# A nanobody against arsenate reductase, mutation by mutation

A glutamate on a helix of bacterial arsenate reductase stood out at this site because the starting nanobody met it with framework residues, outside the CDR loops that usually handle recognition.

Target sequence: MKIYGIKNCDTVKKARKWLDENGVAYEFHDFKKDGLTSEKLSQWEAAVGWETLINKRGTTWRKLPDELRDTMSAQIAHQTMLENTSIIKRPVVERDGQVSVGFNADEWAAW

Starting nanobody: EVQLLESGGGEVQPGGSLRLSCAASGFTLSSYFMSWYRQAPGKQREWVSVIIGSDIAVYAESVKGRFTISRDNAKNTLYLQMSSLRAEDTAVYYCAKHNLSEDDIYTYWGQGTLVTVKP

The predicted pose of the binder on its target:
Amino acid sequence: MKIYGIKNCDTVKKARKWLDENGVAYEFHDFKKDGLTSEKLSQWEAAVGWETLINKRGTTWRKLPDELRDTMSAQIAHQTMLENTSIIKRPVVERDGQVSVGFNADEWAAW
Amino acid sequence: EVQLLESGGGEVQPGGSLRLSCAASGFTLSSYFMSWYRQAPGKQREWVSVIIGSDIAVYAESVKGRFTISRDNAKNTLYLQMSSLRAEDTAVYYCAKHNLSEDDIYTYWGQGTLVTVKP
């Protein structure tokens, strides 16, 4: 199990605490420390779509130029997420060949 | 120090062509989303075009097919090739640098260059 996010994000901290408390082995990848490759991002986009990956509820989305939001496409989204990984919903989870986004304790307990 | 210096503005007849330049200093132009904006007298500043990453260009609907954004990385310079110019294209044109980093999302502006399309 691999989880990706920002180390100091509250949701990521909650997810890691849950995994530790439930004895689930995982690897953590910190966007700020380890970066994000275009190839890895493309795999997530193919699995869940760029619309699912972009966090539209945060200040990062609101601060984008209006025209980038209005013309958002797979290509623009890809480059925006590479330039600013804070716009990516977190955690991103790779488990058993599947990709998911976000932390939900009830869902994770069923795994 | 970030600087953006537009040039190439002037008077042109309807249907004419003009190329605007934006010389960038204090940063590597190819590392950022770069835009052209314009402001006509008495109007709000409006977006014209953006160039991103691997030279992907996006245009406002009003300029599609007439304007081309490009850059020369060796000269650290952004261009706007304008053709089939119309009276409504009369405006001060601004070069803009978009900083999209997490804690410092900001747009840097040049001083502008005037384009006048004479009736």

That glutamate, target E67, lay against binder Y37 and W47 and formed a hydrogen bond with Y37. The binder's loops covered neighboring helical residues, including target L68, I76 and Q79, and reached target N84 in a loop. Residues are numbered sequentially along each chain, without an antibody numbering scheme.

All structures and outcomes here were computed, and nothing was measured in a laboratory. Each candidate was made from the best design so far, the incumbent, and compared with it.

## S31Y + I52L

Binder S31 in CDR1 only grazed target E83, while I52 in CDR2 rested against target I76 and Q79. With tyrosine and leucine in their places, the candidate was predicted to bind far worse than the starting design. It could not be placed reliably on the target, so its contacts were unknown. Either the bulk of tyrosine or the different branching of leucine could have spoiled the fit.

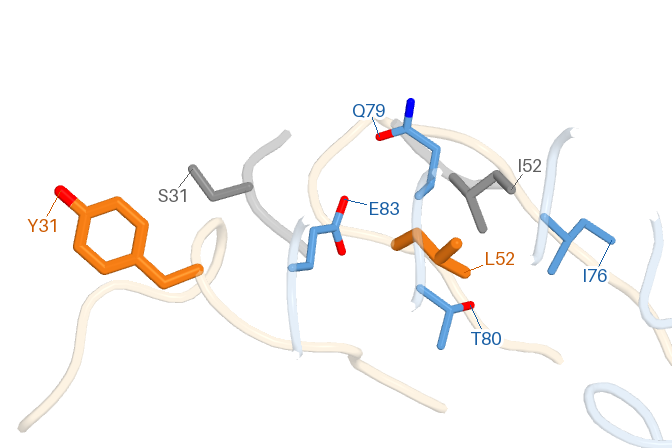
I52L and S31Y are shown near target I76, Q79 and E83, with old side chains in gray, new ones in orange and target residues in blue. The close-ups each come from a single predicted structure, whose polar contacts are dashed; the description keeps to bonds found in a majority of the models.

## F33L + I105D

This candidate replaced the CDR1 ring of F33, which lay on target L68 and Q79, and put a negative charge at CDR3 position 105, where isoleucine touched target T60 and K63. It was predicted to bind much worse, and no dependable arrangement emerged. Aspartate near a lysine might look attractive, but both mutations removed nonpolar surface that the interface may have needed.

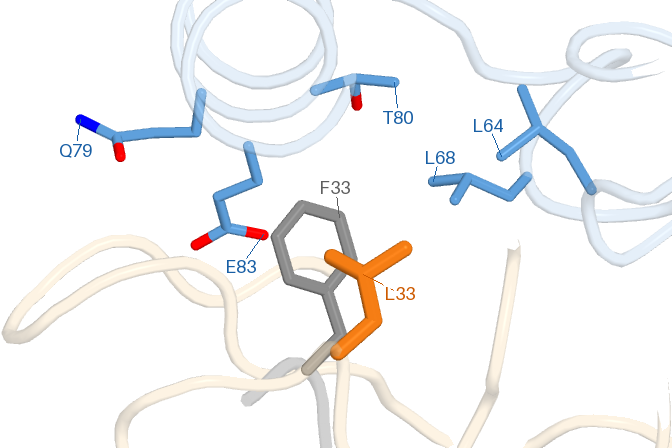
F33L is shown among target L64, L68, Q79 and T80.

## F33W + I105V

Here the binder's ring on target L68 and Q79 grew to tryptophan, and its isoleucine beside target T60 and K63 shrank to valine. The pair was predicted to bind worse, with an uncertain position on the target. Both mutations preserved hydrophobic character, which suggested that size and shape also mattered at one or both positions.

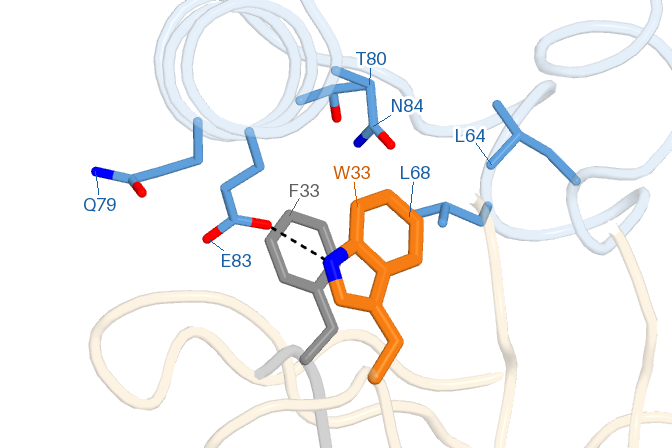
F33W appears with target L68, Q79, T80 and E83.

## I105V

Taken alone, I105V removed a single carbon from the side chain touching target T60 and K63. The candidate was predicted to bind worse.

The nanobody shifted, and V105 now lay against target T59 and K63, with a backbone hydrogen bond to K63. Among other changes, binder E102 gained a salt bridge to target R90, but F33 left target Q79 and Y37 lost its hold on target E67. The longer isoleucine may have helped set the orientation of the whole binder.

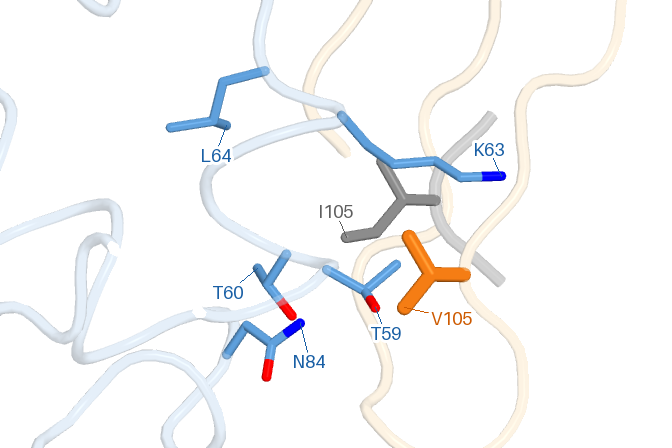
I105V is drawn beside target T59, T60 and K63.

## F33Y + V58I

F33Y added a hydroxyl to the ring on target L68 and Q79, and V58I lengthened a CDR2 side chain touching target I76. Predicted to bind far worse, this candidate left the starting design as the incumbent. No reliable complex was available to explain why. Burying a hydroxyl without a partner is costly, but crowding at position 58 was also possible.

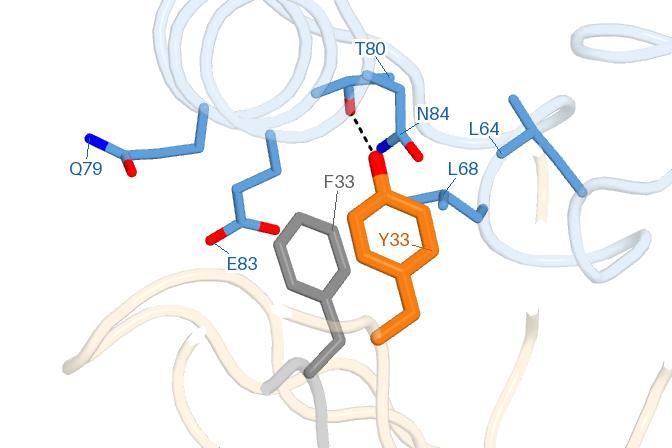
F33Y is shown near target L68, Q79 and T80.

## E102G

Binder E102 in CDR3 lay against target K32, N84 and S86, making a salt bridge with K32 and a hydrogen bond with S86. Glycine removed the entire side chain. The candidate was predicted to bind better and became the incumbent.

G102 made a backbone hydrogen bond to target N84, and neighboring D103 gained one to target K63. Glycine allows backbone angles that other residues resist, so it probably let the loop settle more comfortably. The lost salt bridge may have been worth little, as is often true where water competes for the charges.

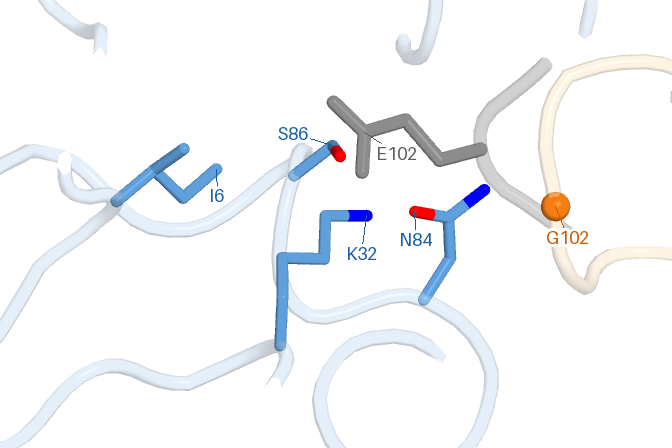
E102G is shown with target K32, N84 and S86.

## L100F + S101T

With E102G carried forward, binder L100 touched target L68 and made a backbone hydrogen bond to target N84, while S101 brushed target E83 and N84. Enlarging both CDR3 residues gave a candidate that was predicted to bind much worse. Its placement was unreliable. A rigid ring or a branched threonine could each have disturbed the loop's approach to the target.

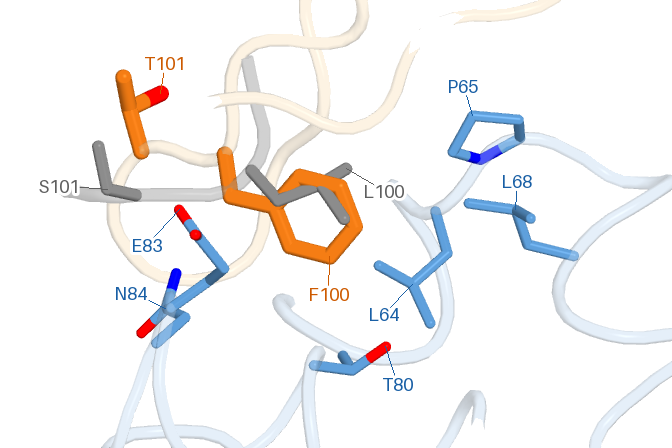
L100F and S101T are overlaid on the earlier design's pose, near target L64, L68, E83 and N84.

## G53N + S101R

Both binder positions had been at the edge of contact, G53 in CDR2 with target Q79 and S101 with target E83 and N84. With asparagine and arginine installed, the nanobody was predicted to bind better, and both mutations joined E102G in the incumbent.

N53 lay against target Q79 and formed a hydrogen bond to target E83, while R101 rested on E83 and formed a salt bridge with it. Two loops now converged on the same carboxylate. A hydrogen-bond donor and a positive charge both suit such a group, which likely explained the gain, although this candidate could not divide the credit.

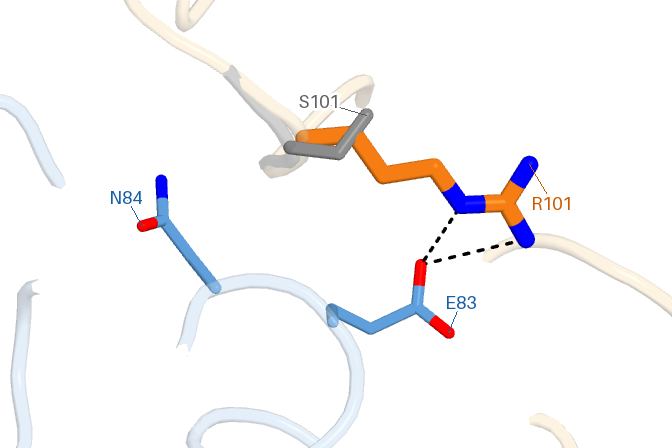
S101R is drawn beside target E83 and N84.

## F33W

Tryptophan now replaced, on its own, the binder phenylalanine lying on target L68 and Q79. The result was predicted to bind far worse than the new incumbent.

W33 kept those neighbors and also reached target I76 and T80. However, binder N53 no longer rested on target Q79, and L100 came away from target L68. The larger ring seemed to gain its contacts at the expense of the surrounding loops.

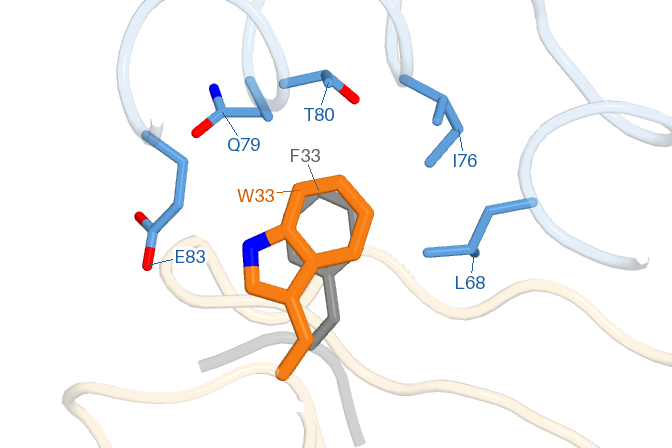
F33W is shown among target L68, I76, Q79 and T80.

## R101Y

This mutation exchanged the arginine paired with target E83 for a neutral aromatic residue. The candidate was predicted to bind much worse. Y101 only skimmed target E83 and N84, and the salt bridge was gone. Because nothing else was mutated, this supported a real contribution from arginine, probably through its charge and flexible reach.

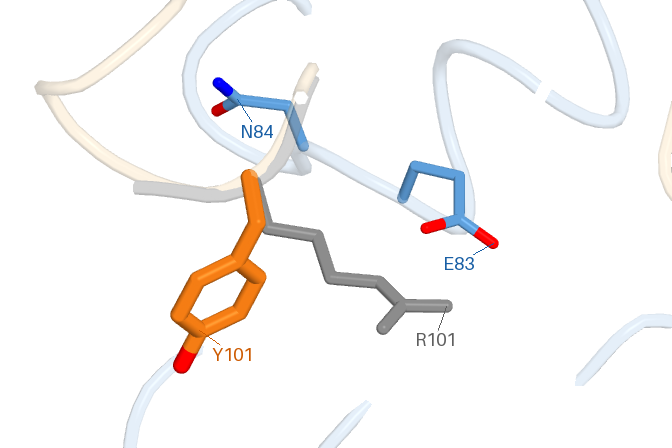
R101Y appears next to target E83 and N84.

## N53L + I105K

Binder N53, which touched target Q79 and hydrogen-bonded to target E83, became nonpolar, while I105, against target T60 and K63, became positively charged. This combination was predicted to bind far worse and yielded no trustworthy complex. Leucine's side chain cannot donate a hydrogen bond, and lysine may have been repelled by target K63, so either mutation could have been responsible.

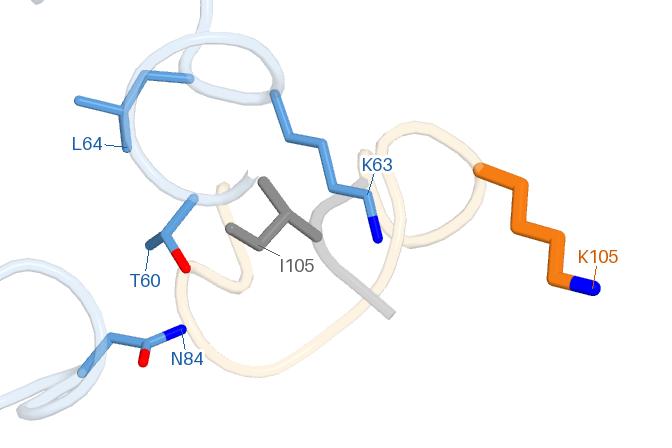
I105K is overlaid on the earlier design's pose, beside target T60, K63 and L64.

## V58I + R101Y

In the incumbent, V58 sat against target T71 and I76, and R101 paired with target E83. Changing them to isoleucine and tyrosine produced a candidate predicted to bind much worse. I58 kept the same neighbors as valine, whereas Y101 hardly reached target E83 and N84. R101Y had already caused a large loss alone, so the result said little about V58I.

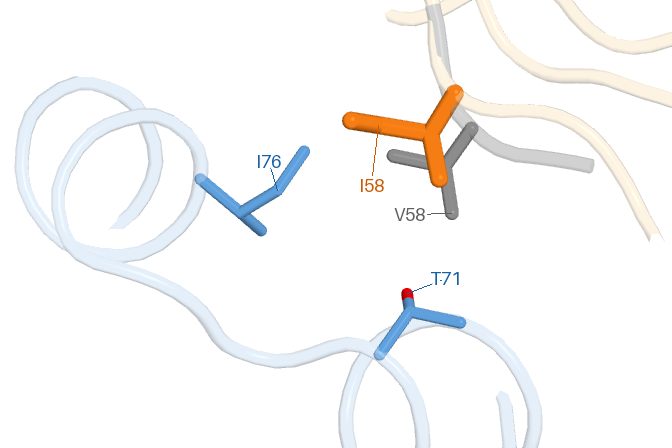
V58I is shown with target T71 and I76.

## N53G + V58S

N53G removed the amide that met target Q79 and E83, and V58S put a small polar residue where valine touched target T71 and I76. The candidate was predicted to bind worse.

G53 had no stable contact, and S58 only grazed target T71. Binder F33 picked up target I76 and E83, and L100 picked up target L64, but these apparently did not compensate. The loss could have come from the missing hydrogen bond, the reduced nonpolar contact or both.

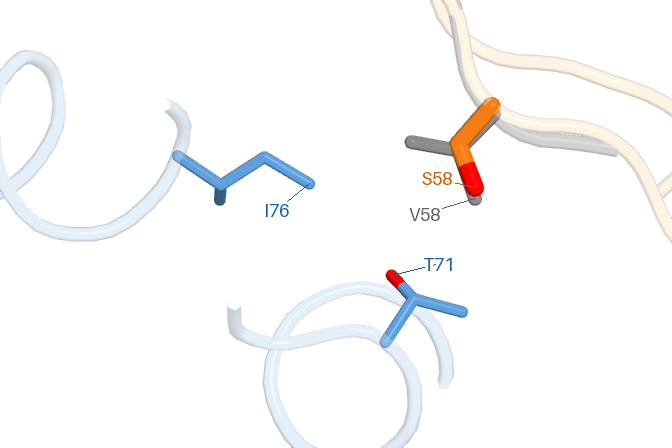
V58S is drawn near target T71 and I76.

## V58Y

The binder's valine against target T71 and I76 was next replaced by a much larger tyrosine. This nanobody was predicted to bind far worse.

Y58 lay against target S73 and I76 and formed hydrogen bonds to target S73 and Q75. Binder I52 gained contact with target Q75, but N53 stopped resting on target Q79. Accommodating the ring may have pushed CDR2 out of a better position, at a cost the new hydrogen bonds did not repay.

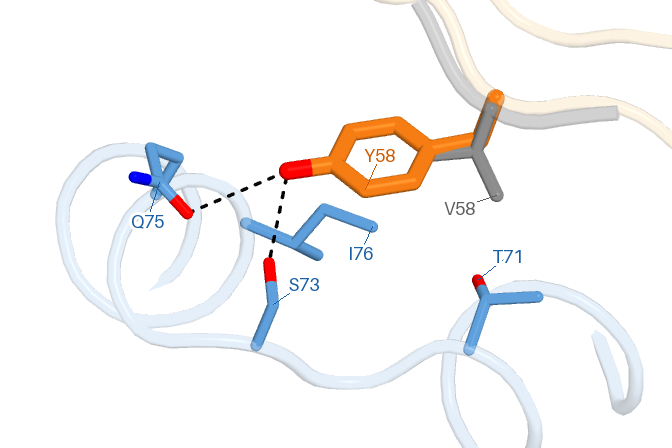
V58Y appears among target T71, S73, Q75 and I76.

## T107N

Binder T107 in CDR3 made only glancing contact with target P65. With asparagine there, the candidate was predicted to bind much worse. N107 touched target P65 just as lightly, so the contacts did not explain the result. One possibility was that the branched threonine supported the shape of CDR3.

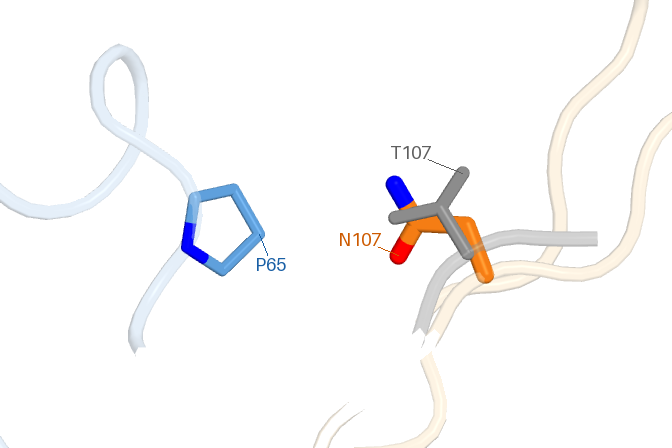
T107N is shown beside target P65.

## L100R

Arginine replaced the binder leucine that rested on target L68 and hydrogen-bonded through its backbone to target N84. The candidate was predicted to bind far worse and could not be positioned with confidence. A charge probably suited this nonpolar spot poorly, even though arginine was favored one position along, where it faced a glutamate.

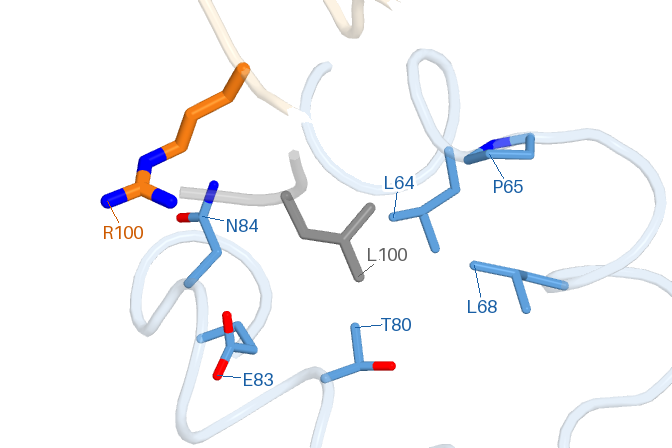
L100R is overlaid on the earlier design's pose, near target L64, L68 and N84.

## I105V in the later incumbent

Binder I105 still touched target T60 and K63 when valine was tried again, now alongside N53, R101 and G102. As before, the candidate was predicted to bind worse. V105 kept target K63 but lost T60, and binder V58 lost target I76. In both backgrounds, shortening this side chain altered distant contacts, consistent with a role in seating the nanobody.

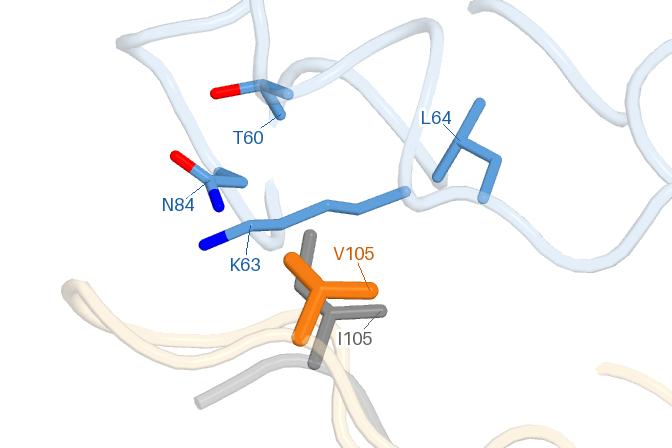
I105V is drawn with target T60, K63 and L64.

## F33V + H98K

F33V removed the ring lying on target L68 and Q79, and H98K replaced a CDR3 ring resting on target P65 with a flexible, charged chain. The resulting nanobody was predicted to bind much worse, with no reliable placement. Losing either flat surface could have loosened the fit, but the two effects could not be separated.

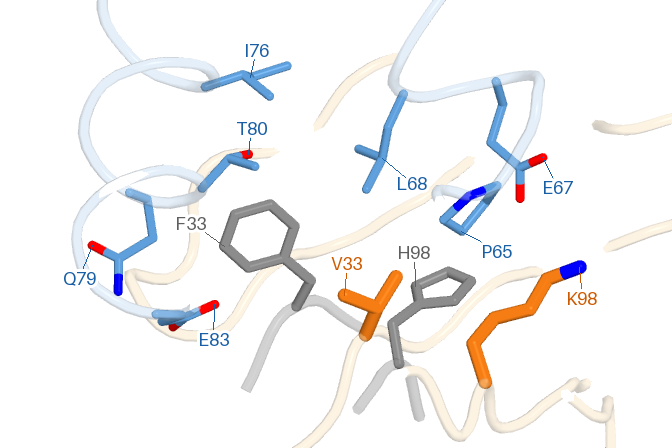
F33V and H98K are shown near target P65, E67, L68 and Q79.

## G53N + S101R + E102G

The best design overall carried these three mutations and was predicted to bind far better than the starting nanobody, although confidence in its modelled interface was only moderate.

Final nanobody: EVQLLESGGGEVQPGGSLRLSCAASGFTLSSYFMSWYRQAPGKQREWVSVIINSDIAVYAESVKGRFTISRDNAKNTLYLQMSSLRAEDTAVYYCAKHNLRGDDIYTYWGQGTLVTVKP

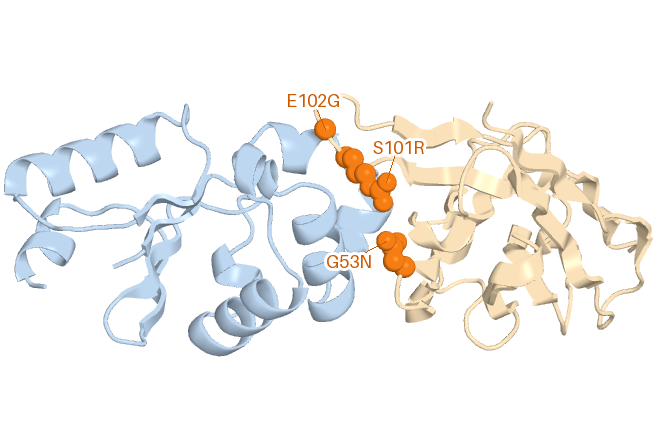
The whole final complex is shown with the target in pale blue, the binder in pale orange and the side chains that differ from the start as orange spheres.

## What this target wanted from a binder

The predictions favored a closely fitted nonpolar center. Binder F33, V50 and L100 covered target L68, I52 and V58 met target I76, and I105 lay against target T60 and K63. Single mutations supported phenylalanine over tryptophan at 33, valine over tyrosine at 58, leucine over arginine at 100 and isoleucine over valine at 105. The aromatic framework residues Y37 and W47 held target E67, though neither was mutated.

Around that center, the predictions favored polar partners for target E83: a positive arginine at binder position 101 and, less certainly, an asparagine at 53. They also favored glycine at 102, with the CDR3 backbone hydrogen-bonded to target N84 and K63, and threonine over asparagine at 107 for reasons the contacts did not reveal.

The changes to avoid, on this computed evidence, were larger rings at binder positions 33 and 58, a positive charge at 100, loss of the charge at 101 and a shorter side chain at 105. Charges at 105 also looked unpromising, but were tried only alongside other mutations. New contacts were no guarantee of better predicted binding when neighboring residues lost their own.